The target was a DUF4304 domain-containing protein from Bacteroidota.

Target sequence: MTNQEFKEELDRLLKPHGFKKKGNKWTAETEELEKVIYLQKSDYSNRYYLNYGYNFKDLDYKEVSMHIWNRLGSKKRKERKLIFDTLDLTNSMDKTVRNRNTEYFVNDLLLPVINSINTKTDIVKHLESRSHLNNVFLPVKKHLNLENAENTNYNTTYKQYGLRALCKGLCNFMKSAKSF

Starting antibody Fv, with heavy (H:) and light (L:) chains each numbered sequentially: VH: DVQLQESGPSLVKPSQTLSLTCSVTGDSIGTGFWSWIRKFPGNRLEYMGYVLYTGITSYNPSLKSRISITRDTSKNQYYLDLNSVTTEDTATYYCANYSLYYWGQGTLVTVSA VL: DIVLTQSPATLSVTPGNSVSLSCRASQSINKVLHWYQQKSHESPRLLIKAADTLESGIPSRFSGSGSGTDFTLSINSVETEDFGMYFCQQSYTSLRTFGGGTKLEIK

Predicted starting complex, target first:
Amino acid sequence: MTNQEFKEELDRLLKPHGFKKKGNKWTAETEELEKVIYLQKSDYSNRYYLNYGYNFKDLDYKEVSMHIWNRLGSKKRKERKLIFDTLDLTNSMDKTVRNRNTEYFVNDLLLPVINSINTKTDIVKHLESRSHLNNVFLPVKKHLNLENAENTNYNTTYKQYGLRALCKGLCNFMKSAKSF
Amino acid sequence: DVQLQESGPSLVKPSQTLSLTCSVTGDSIGTGFWSWIRKFPGNRLEYMGYVLYTGITSYNPSLKSRISITRDTSKNQYYLDLNSVTTEDTATYYCANYSLYYWGQGTLVTVSA
Amino acid sequence: DIVLTQSPATLSVTPGNSVSLSCRASQSINKVLHWYQQKSHESPRLLIKAADTLESGIPSRFSGSGSGTDFTLSINSVETEDFGMYFCQQSYTSLRTFGGGTKLEIK
């Protein structure tokens, strides 16, 4: 399966949800937000990551590509493997299998999250569910009146899985975001 | 062409487990995800849940304490178990593919003493 | 849960006339709405996907329109084989939901 064919399948799945494609990036808008889905290619191989996030229309902060960002993942081991293997175009996965897997994680993992967030209030609720806000940019915290918010770590088991995946994703994303 | 067919008992007593099989021909359940839907008297349709070929499941929250969807890829079959049924579970049960394009013919299951 | 409200509940029509069936969503679902027909003793049949895309093999007298919360299924010049139940269904959220249906019957 070629990179172009994979991007076309993503576009087919995202278009009914109001996303418009430009290169490896899909955007949709609400009154307050720009929603972004970004297919990030690895620097070292024909593997991808799916990043998604939001830009506030009333915040001028152009140093980053996404004011709020996330990487598609899962705390369930079988789902993490499914996502990783499907986004790895170096492997021999059959095209039909890759398309069905892509349809699953786009429709049932990615889009439900993205479709639930349409306002600044939704973003604040999302951030309150995180174990910490250390990866939230200061201009964004100021914009949301969260600069003095207390960070707490009460979900130890869940945090251990999420922290390892977050550290990998955040490091790569921050490098990519600065190079936009 | 892809065909789905439900099989199982047509009568189940209250408090028992309702168990149905979906047999699939013309496609492999070794890819994608496979669904159960039911239609109540009065024409209300309810999406019950699905099983992914890997064994991952997703259930309607209204059912999640009672429902189990499983598969056997070697038989090309997937299954519905609904525990602790009541007369309110009387419905026509359908299996369907991931896009809800191919549906089985449906099987009426009556729950009564 | 996204509630889909179909109206009217029953629509009586003389063959040859045209009709429109309504589906309203409790929140915006963009174009992620599908239309099904179900005749007596049959399984549901997909007619329209993504609000306005006619499925292969479905007669061109069927059409769909709408985006956001308001959706319409139109049947131009109803034929006798068109009588039955019509359901809308959304896939915008992971919990798929159906409308309550519209019964299309002969006048």
């Amino acid at each position: 399966m070629t990179n172009q064919e994979f991007k076309e399948e993503l576009d087919r799945l995202l278009k009914p949800h109001g996303f418009k494609k430009k290169g490896n990036k899909w955007t949709a808008e609400t009154e307050e937000l720009e929603k972004v889905i970004y297919l990030q290619k690895s620097d070292y191989s024909n593997r991808y990551y799916l990043n998604y996030g939001y830009n506030f229309k009333d915040l001028d902060y152009k140093e980053v590509s996404m004011h709020i960002w996330n990487r598609l993942g899962s705390k369930k081991r079988k789902e993490r493997k499914l996502i990783f293997d499907t986004l790895d175009l170096t492997n021999s996965m059959d095209k039909t299998v890759r398309n069905r897997n892509t349809e699953y994680f786009v429709n049932d993992l990615l889009l439900p999250v993205i479709n639930s967030i349409n306002t600044k209030t939704d973003i604040v609720k999302h951030l309150e569910s995180r174990s910490h806000l250390n990866n939230v940019f200061l201009p964004v915290k100021k914009h949301l009146n969260l600069e003095n918010a207390e960070n707490t770590n009460y979900n130890t088991t869940y945090k251990q899985y999420g922290l390892r995946a977050l550290c990998k994703g955040l490091c790569n994303f921050m490098k990519s975001a600065k190079s936009f | 062409d892809v065909q789905l067919q439900e099989s199982g008992p047509s009568l189940v007593k209250p408090s028992q487990t309702l168990s149905l099989t979906c047999s699939v021909t013309g496609d492999s359940i070794g890819t994608g995800f496979w669904s159960w839907i039911r239609k109540f008297p009065g024409n209300r349709l309810e999406y019950m849940g699905y099983v992914l070929y890997t064994g991952i499941t997703s259930y309607n929250p209204s059912l999640k304490s009672r429902i189990s969807i499983t598969r056997d890829t070697s038989k090309n079959q997937y299954y519905l178990d609904l525990n602790s049924v009541t007369t309110e579970d009387t419905a026509t049960y359908y299996c369907a593919n991931y896009s809800l394009y191919y549906w089985g013919q449906g099987t009426l299951v009556t729950v009564s003493a | 849960d996204i509630v889909l409200t179909q109206s009217p509940a029953t629509l009586s029509v003389t063959p040859g006339n045209s009709v429109s069936l309504s589906c309203r969503a409790s929140q915006s679902i963009n174009k992620v709405l599908h239309w099904y027909q179900q005749k007596s003793h049959e399984s549901p049949r997909l007619l329209i996907k993504a609000a306005d895309t006619l499925e292969s093999g479905i007669p061109s007298r069927f059409s769909g329109s709408g985006s956001g919360t308001d959706f319409t299924l139109s049947i131009n010049s109803v034929e006798t084989e068109d009588f039955g139940m019509y359901f809308c269904q959304q896939s915008y959220t992971s919990l798929r939901t159906f409308g309550g249906g519209t019964k299309l019957e002969i006048k």

Every structure and binding outcome here was computed rather than measured.

## Step 1: Neighbours in CDR-H1

With H:D27K + H:S28T in place, the target was predicted to be engaged far worse than by the starting design, which stayed the running best. H:Asp27 had formed a salt bridge with target Arg100, which H:Ser28 only grazed. The variant could not be placed reliably. A lysine facing an arginine was the likely problem, although the substitutions were not separated.

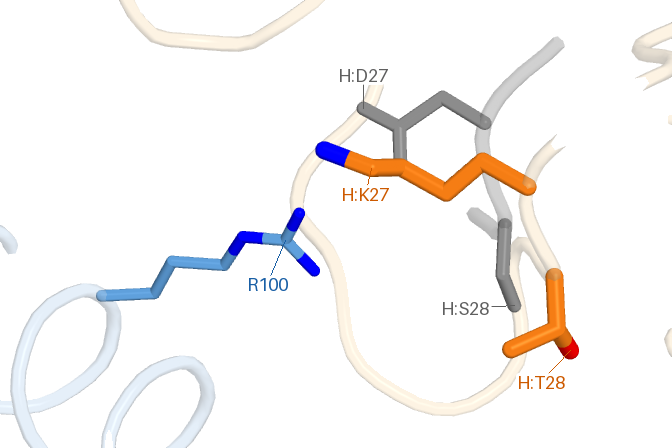
H:D27K + H:S28T beside target Arg100, with old side chains gray, new ones orange and the target blue. Dashes in these pictures mark polar contacts in a single prediction; the description keeps to bonds found in a majority of the models.

## Step 2: Charge in CDR-L1

The binder bearing L:K31E was predicted to engage the target far less tightly than the running best. L:Lys31 had made a backbone-to-backbone hydrogen bond with target Pro16, and with glutamate no dependable binding mode emerged. Glutamate offers the same backbone, so that contact did not explain the loss.

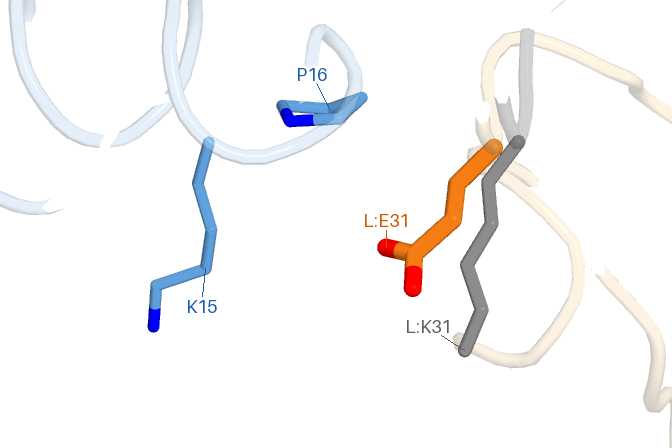
L:K31E with target Lys15 and Pro16.

## Step 3: Across the light-chain loops

Modelled binding by the L:N30A + L:Y92L variant trailed that of the running best by a wide margin. In CDR-L1, L:Asn30 had rested against target His17 and hydrogen-bonded to its backbone. In CDR-L3, L:Tyr92 had contacted target His17 and Asn115, hydrogen-bonding to the latter. The variant's position was uncertain. Neither new side chain can form hydrogen bonds, and either loss may have mattered.

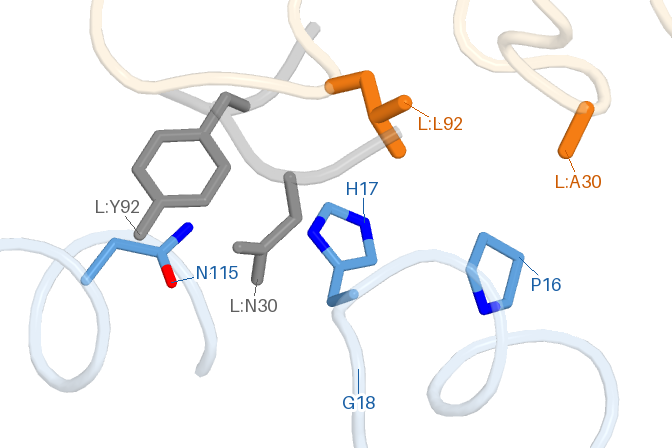
L:N30A + L:Y92L with target Pro16, His17, Gly18 and Asn115.

## Step 4: A threonine in CDR-H2

With H:T54V in place, predicted engagement improved, and this variant became the running best. H:Val54 kept the backbone hydrogen bond that threonine had made to target Lys78. Valine has nearly the same shape, with a methyl replacing the hydroxyl, but the unchanged contact left the gain unexplained.

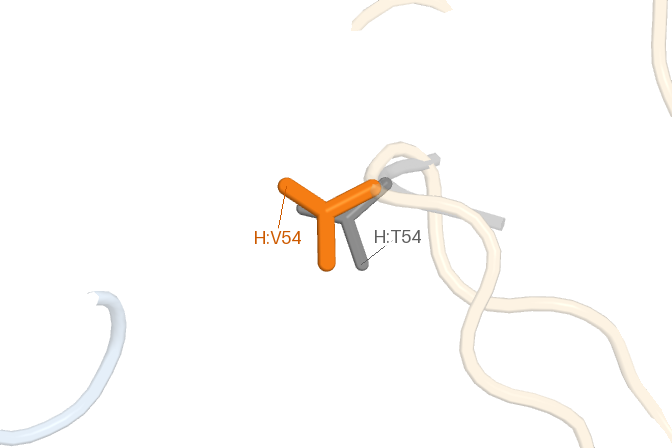
H:T54V, with no target residue near enough to draw.

## Step 5: Arginine in CDR-L3

The binder bearing L:S94R was computed to engage the target more tightly than the running best. L:Ser94 had only brushed target Asp108 and Pro112, whereas L:Arg94 hydrogen-bonded to the backbone of Asp108. Longer reach probably helped, as may a positive charge beside an acidic residue. The substitution was carried forward with H:T54V.

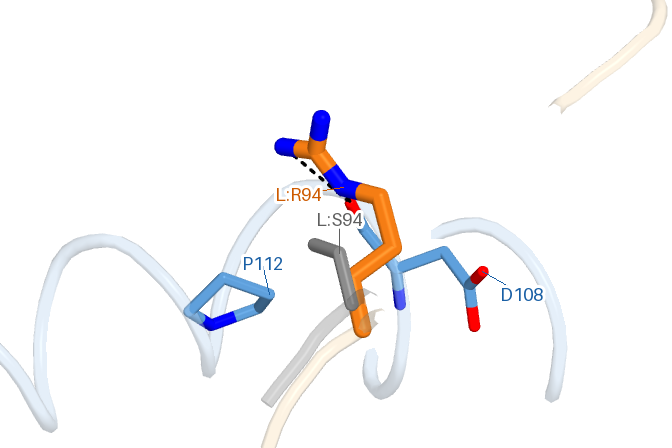
L:S94R with target Asp108 and Pro112.

## Step 6: Tryptophan in CDR-H2

Predicted binding by the H:I56W variant fell far behind that of the running best. Like isoleucine, tryptophan lay against target Lys78 and Glu79. Elsewhere, however, H:Tyr50 lost its packing against target Tyr104, and L:Arg96 lost its salt bridge to target Asp108. Accommodating the large ring may have shifted the binder, disturbing both chains.

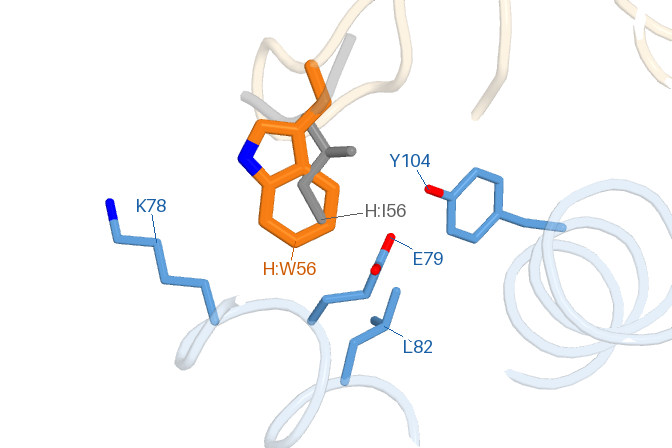
H:I56W with target Lys78, Glu79, Leu82 and Tyr104.

## Step 7: Isoleucine in CDR-L1

With L:K31I in place, the target was predicted to be engaged about as well as by the running best, which was retained. Isoleucine kept the packing that lysine now made against target Pro16, but lost the backbone hydrogen bond. L:Asn30 gained contact with Pro16 while losing its bond to target His17, and L:Ala50 lost contact with Pro16. The positive charge thus seemed dispensable, suggesting that glutamate had suffered from its negative charge.

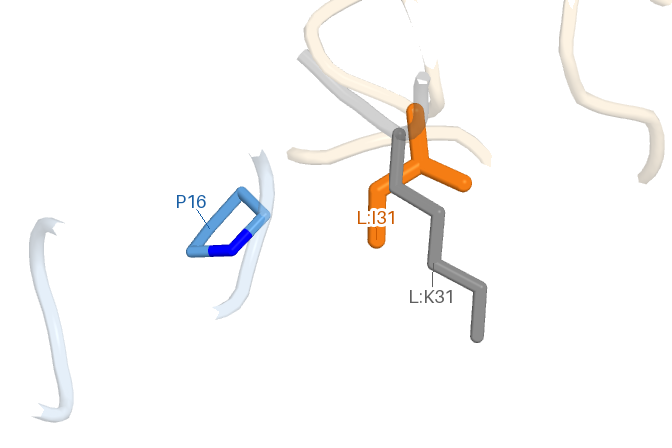
L:K31I beside target Pro16.

## Step 8: An arginine on each chain

Computed binding by the H:I56R + L:K49R variant lagged far behind that of the running best. H:Arg56 kept contact with target Glu79, adding a salt bridge to it and a hydrogen bond to target Tyr104, but sat near target Lys76. In the framework, where L:Lys49 had made no steady contact, L:Arg49 approached target Arg12. The bridge from L:Arg96 to target Asp108 disappeared again. Repulsion at either site, or bulk at H:56, may have outweighed the new bonds.

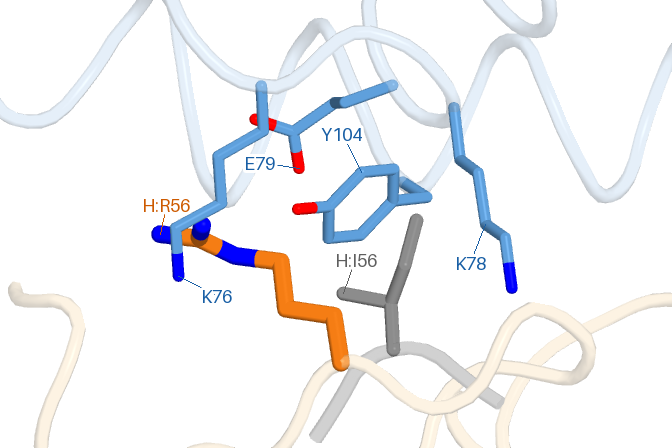
H:I56R with target Lys76, Lys78, Glu79 and Tyr104.

## Step 9: Rings in CDR-H1 and CDR-L3

With H:F33H + L:R96W in place, predicted engagement roughly matched the running best, and neither substitution was kept. H:Phe33 had leaned on target Tyr104; histidine instead met target Arg100 and hydrogen-bonded to target Asn101. L:Trp96 gave up the salt bridge and merely skimmed target Asp108. H:Tyr53 gained contact with target Val97, while hydrogen bonds from H:Thr31 to target Arg100 and L:Tyr92 to target Asn115 vanished. Gains and losses may have cancelled.

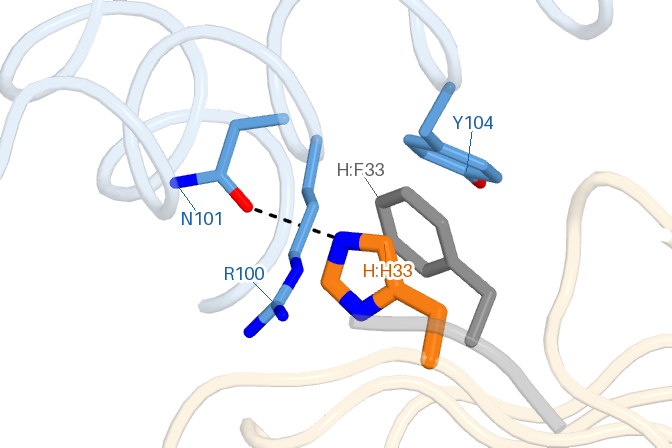
H:F33H with target Arg100, Asn101 and Tyr104.

## Step 10: Tyrosine out, tyrosine in

The binder bearing H:Y53E + L:K31Y was expected to engage the target far less tightly than the running best. In CDR-H2, H:Tyr53 had packed against target Leu82 and Asn101, hydrogen-bonding to the latter, while L:Lys31 had held target Pro16. No trustworthy arrangement emerged for the variant. A carboxylate may have suited the leucine poorly, but the new light-chain ring could also have been responsible.

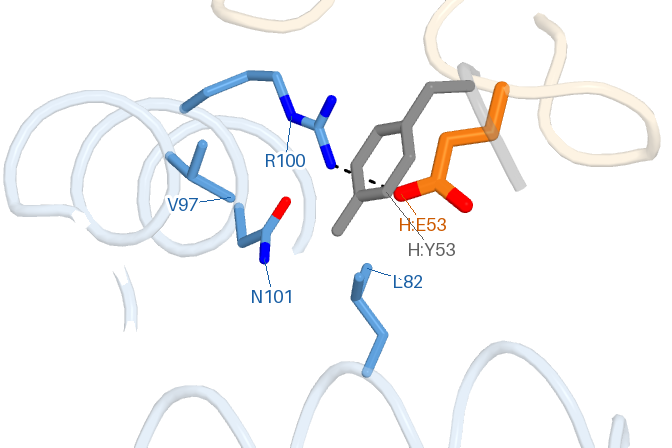
H:Y53E with target Leu82, Val97, Arg100 and Asn101.

## Step 11: Leucine in CDR-L1

Modelled binding by the L:V32L variant fell far short of that of the running best. Leucine touched target Pro16 and His17, as valine had. Yet L:Lys31 lost its hydrogen bond and packing with Pro16, and L:Ala50 lost contact there too. The extra carbon plausibly pushed these neighbours away from the target loop.

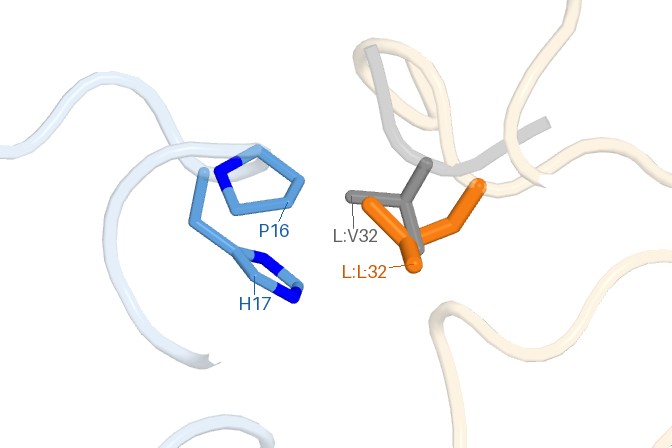
L:V32L with target Pro16 and His17.

## Step 12: Isoleucine in CDR-L3

With L:S91I in place, the target was predicted to be engaged about as well as by the running best. Serine's faint contact with target His17 gave way to a faint one with target Asn107. Neither side chain appeared to contribute much, and serine stayed.

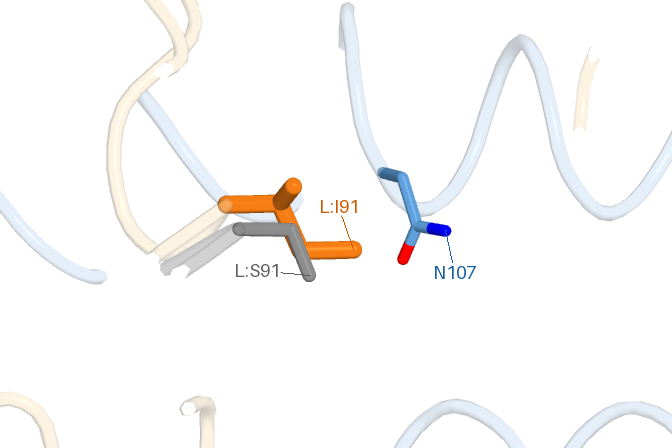
L:S91I beside target Asn107.

## Step 13: Rings in CDR-H2 and CDR-L1

The binder bearing H:L52F + L:V32Y was computed to engage the target far less tightly than the running best. H:Leu52 had sat against target Tyr104, and L:Val32 against target Pro16 and His17. The variant found no convincing placement. Given the leucine result, crowding at L:32 seemed likely, although the phenylalanine may have contributed.

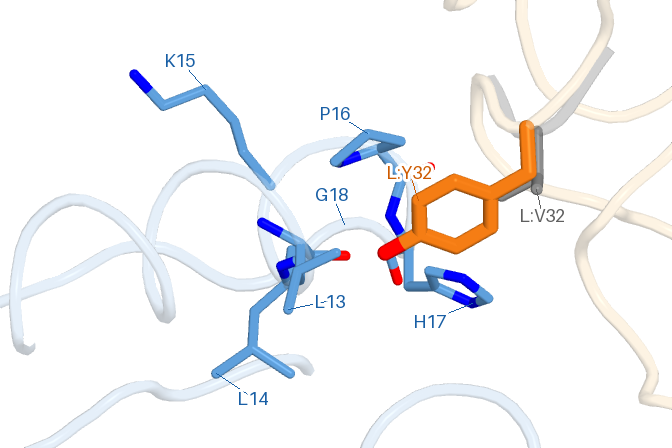
L:V32Y laid onto the earlier design's pose, with target residues Leu13 through Gly18.

## Step 14: Leucine in CDR-H2

Predicted binding by the H:Y53L variant trailed far behind that of the running best. Tyrosine had spanned target Leu82 and Asn101 and hydrogen-bonded to Asn101, whereas leucine scarcely reached Leu82. Hydrophobicity alone apparently could not replace the ring's reach and hydroxyl, a reading that also fitted the earlier variant with glutamate here.

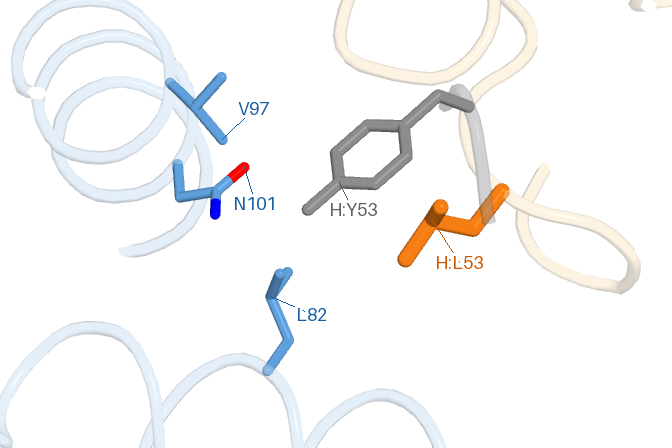
H:Y53L with target Leu82, Val97 and Asn101.

## Step 15: A serine in CDR-H1

With H:S28A in place, modelled engagement resembled that of the running best, which stayed unchanged. Serine had only grazed target Arg100, and alanine made no lasting contact. This tolerance pointed toward H:D27K as the trouble in the first step, though H:S28T was never tried alone.

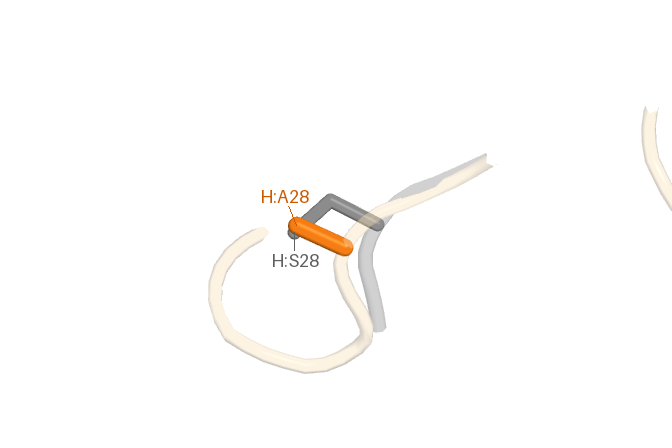
H:S28A, with no target residue close enough to show.

## Step 16: Valines in CDR-H1

The binder bearing H:I29V + H:F33V was predicted to engage the target more tightly than the running best, and both substitutions were kept. Neither isoleucine nor valine at H:29 contacted the target steadily, and H:Val33 preserved phenylalanine's packing against target Tyr104. Smaller side chains may have let the loop settle better, but the contacts did not show why, and neither substitution could take the credit alone.

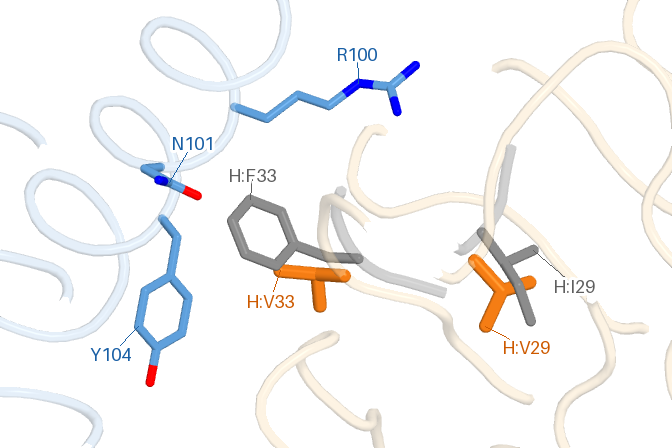
H:I29V + H:F33V with target Arg100, Asn101 and Tyr104.

## What the predictions favoured

The overall best design carried H:I29V + H:F33V + H:T54V + L:S94R and was predicted to bind far better than the start.

Final sequence: VH: DVQLQESGPSLVKPSQTLSLTCSVTGDSVGTGVWSWIRKFPGNRLEYMGYVLYVGITSYNPSLKSRISITRDTSKNQYYLDLNSVTTEDTATYYCANYSLYYWGQGTLVTVSA VL: DIVLTQSPATLSVTPGNSVSLSCRASQSINKVLHWYQQKSHESPRLLIKAADTLESGIPSRFSGSGSGTDFTLSINSVETEDFGMYFCQQSYTRLRTFGGGTKLEIK

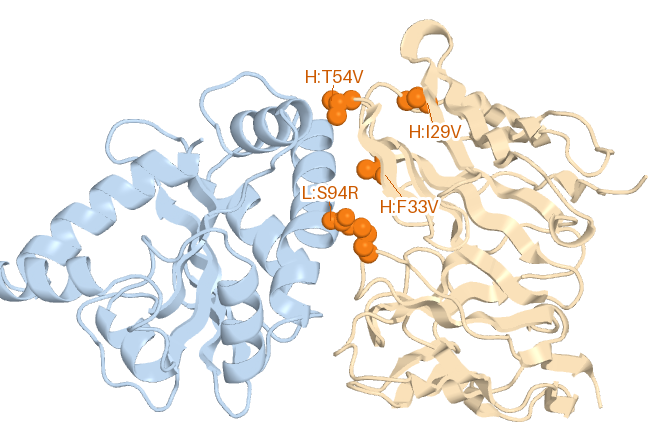
The whole final complex, with the target pale blue, the binder pale orange and the substituted side chains as orange spheres.

Along the target's helices, the predictions favoured hydrophobic and aromatic packing around Tyr104, supplied by H:Val33, H:Tyr50, H:Leu52 and H:Tyr98. Target Asp108 suited hydrogen-bond donors and positive charge: those same tyrosines, L:Arg94 and L:Arg96, although the last was replaceable alongside H:F33H. They also favoured an acid at H:27 facing target Arg100, tyrosine at H:53 across target Leu82 and Asn101, valine at H:54, and isoleucine at H:56 against target Lys78 and Glu79.

At the target's Pro16 and His17 loop, they favoured compact L:Val32 and polar L:Asn30, with L:Tyr92 bonding to target Asn115 nearby. The evidence for H:Asp27, L:Asn30 and L:Tyr92 came only from paired substitutions. The changes to avoid were extra bulk at L:32 or H:56, an acid at L:31, loss of the tyrosine at H:53 and, probably, positive charges facing the target's own lysines and arginines.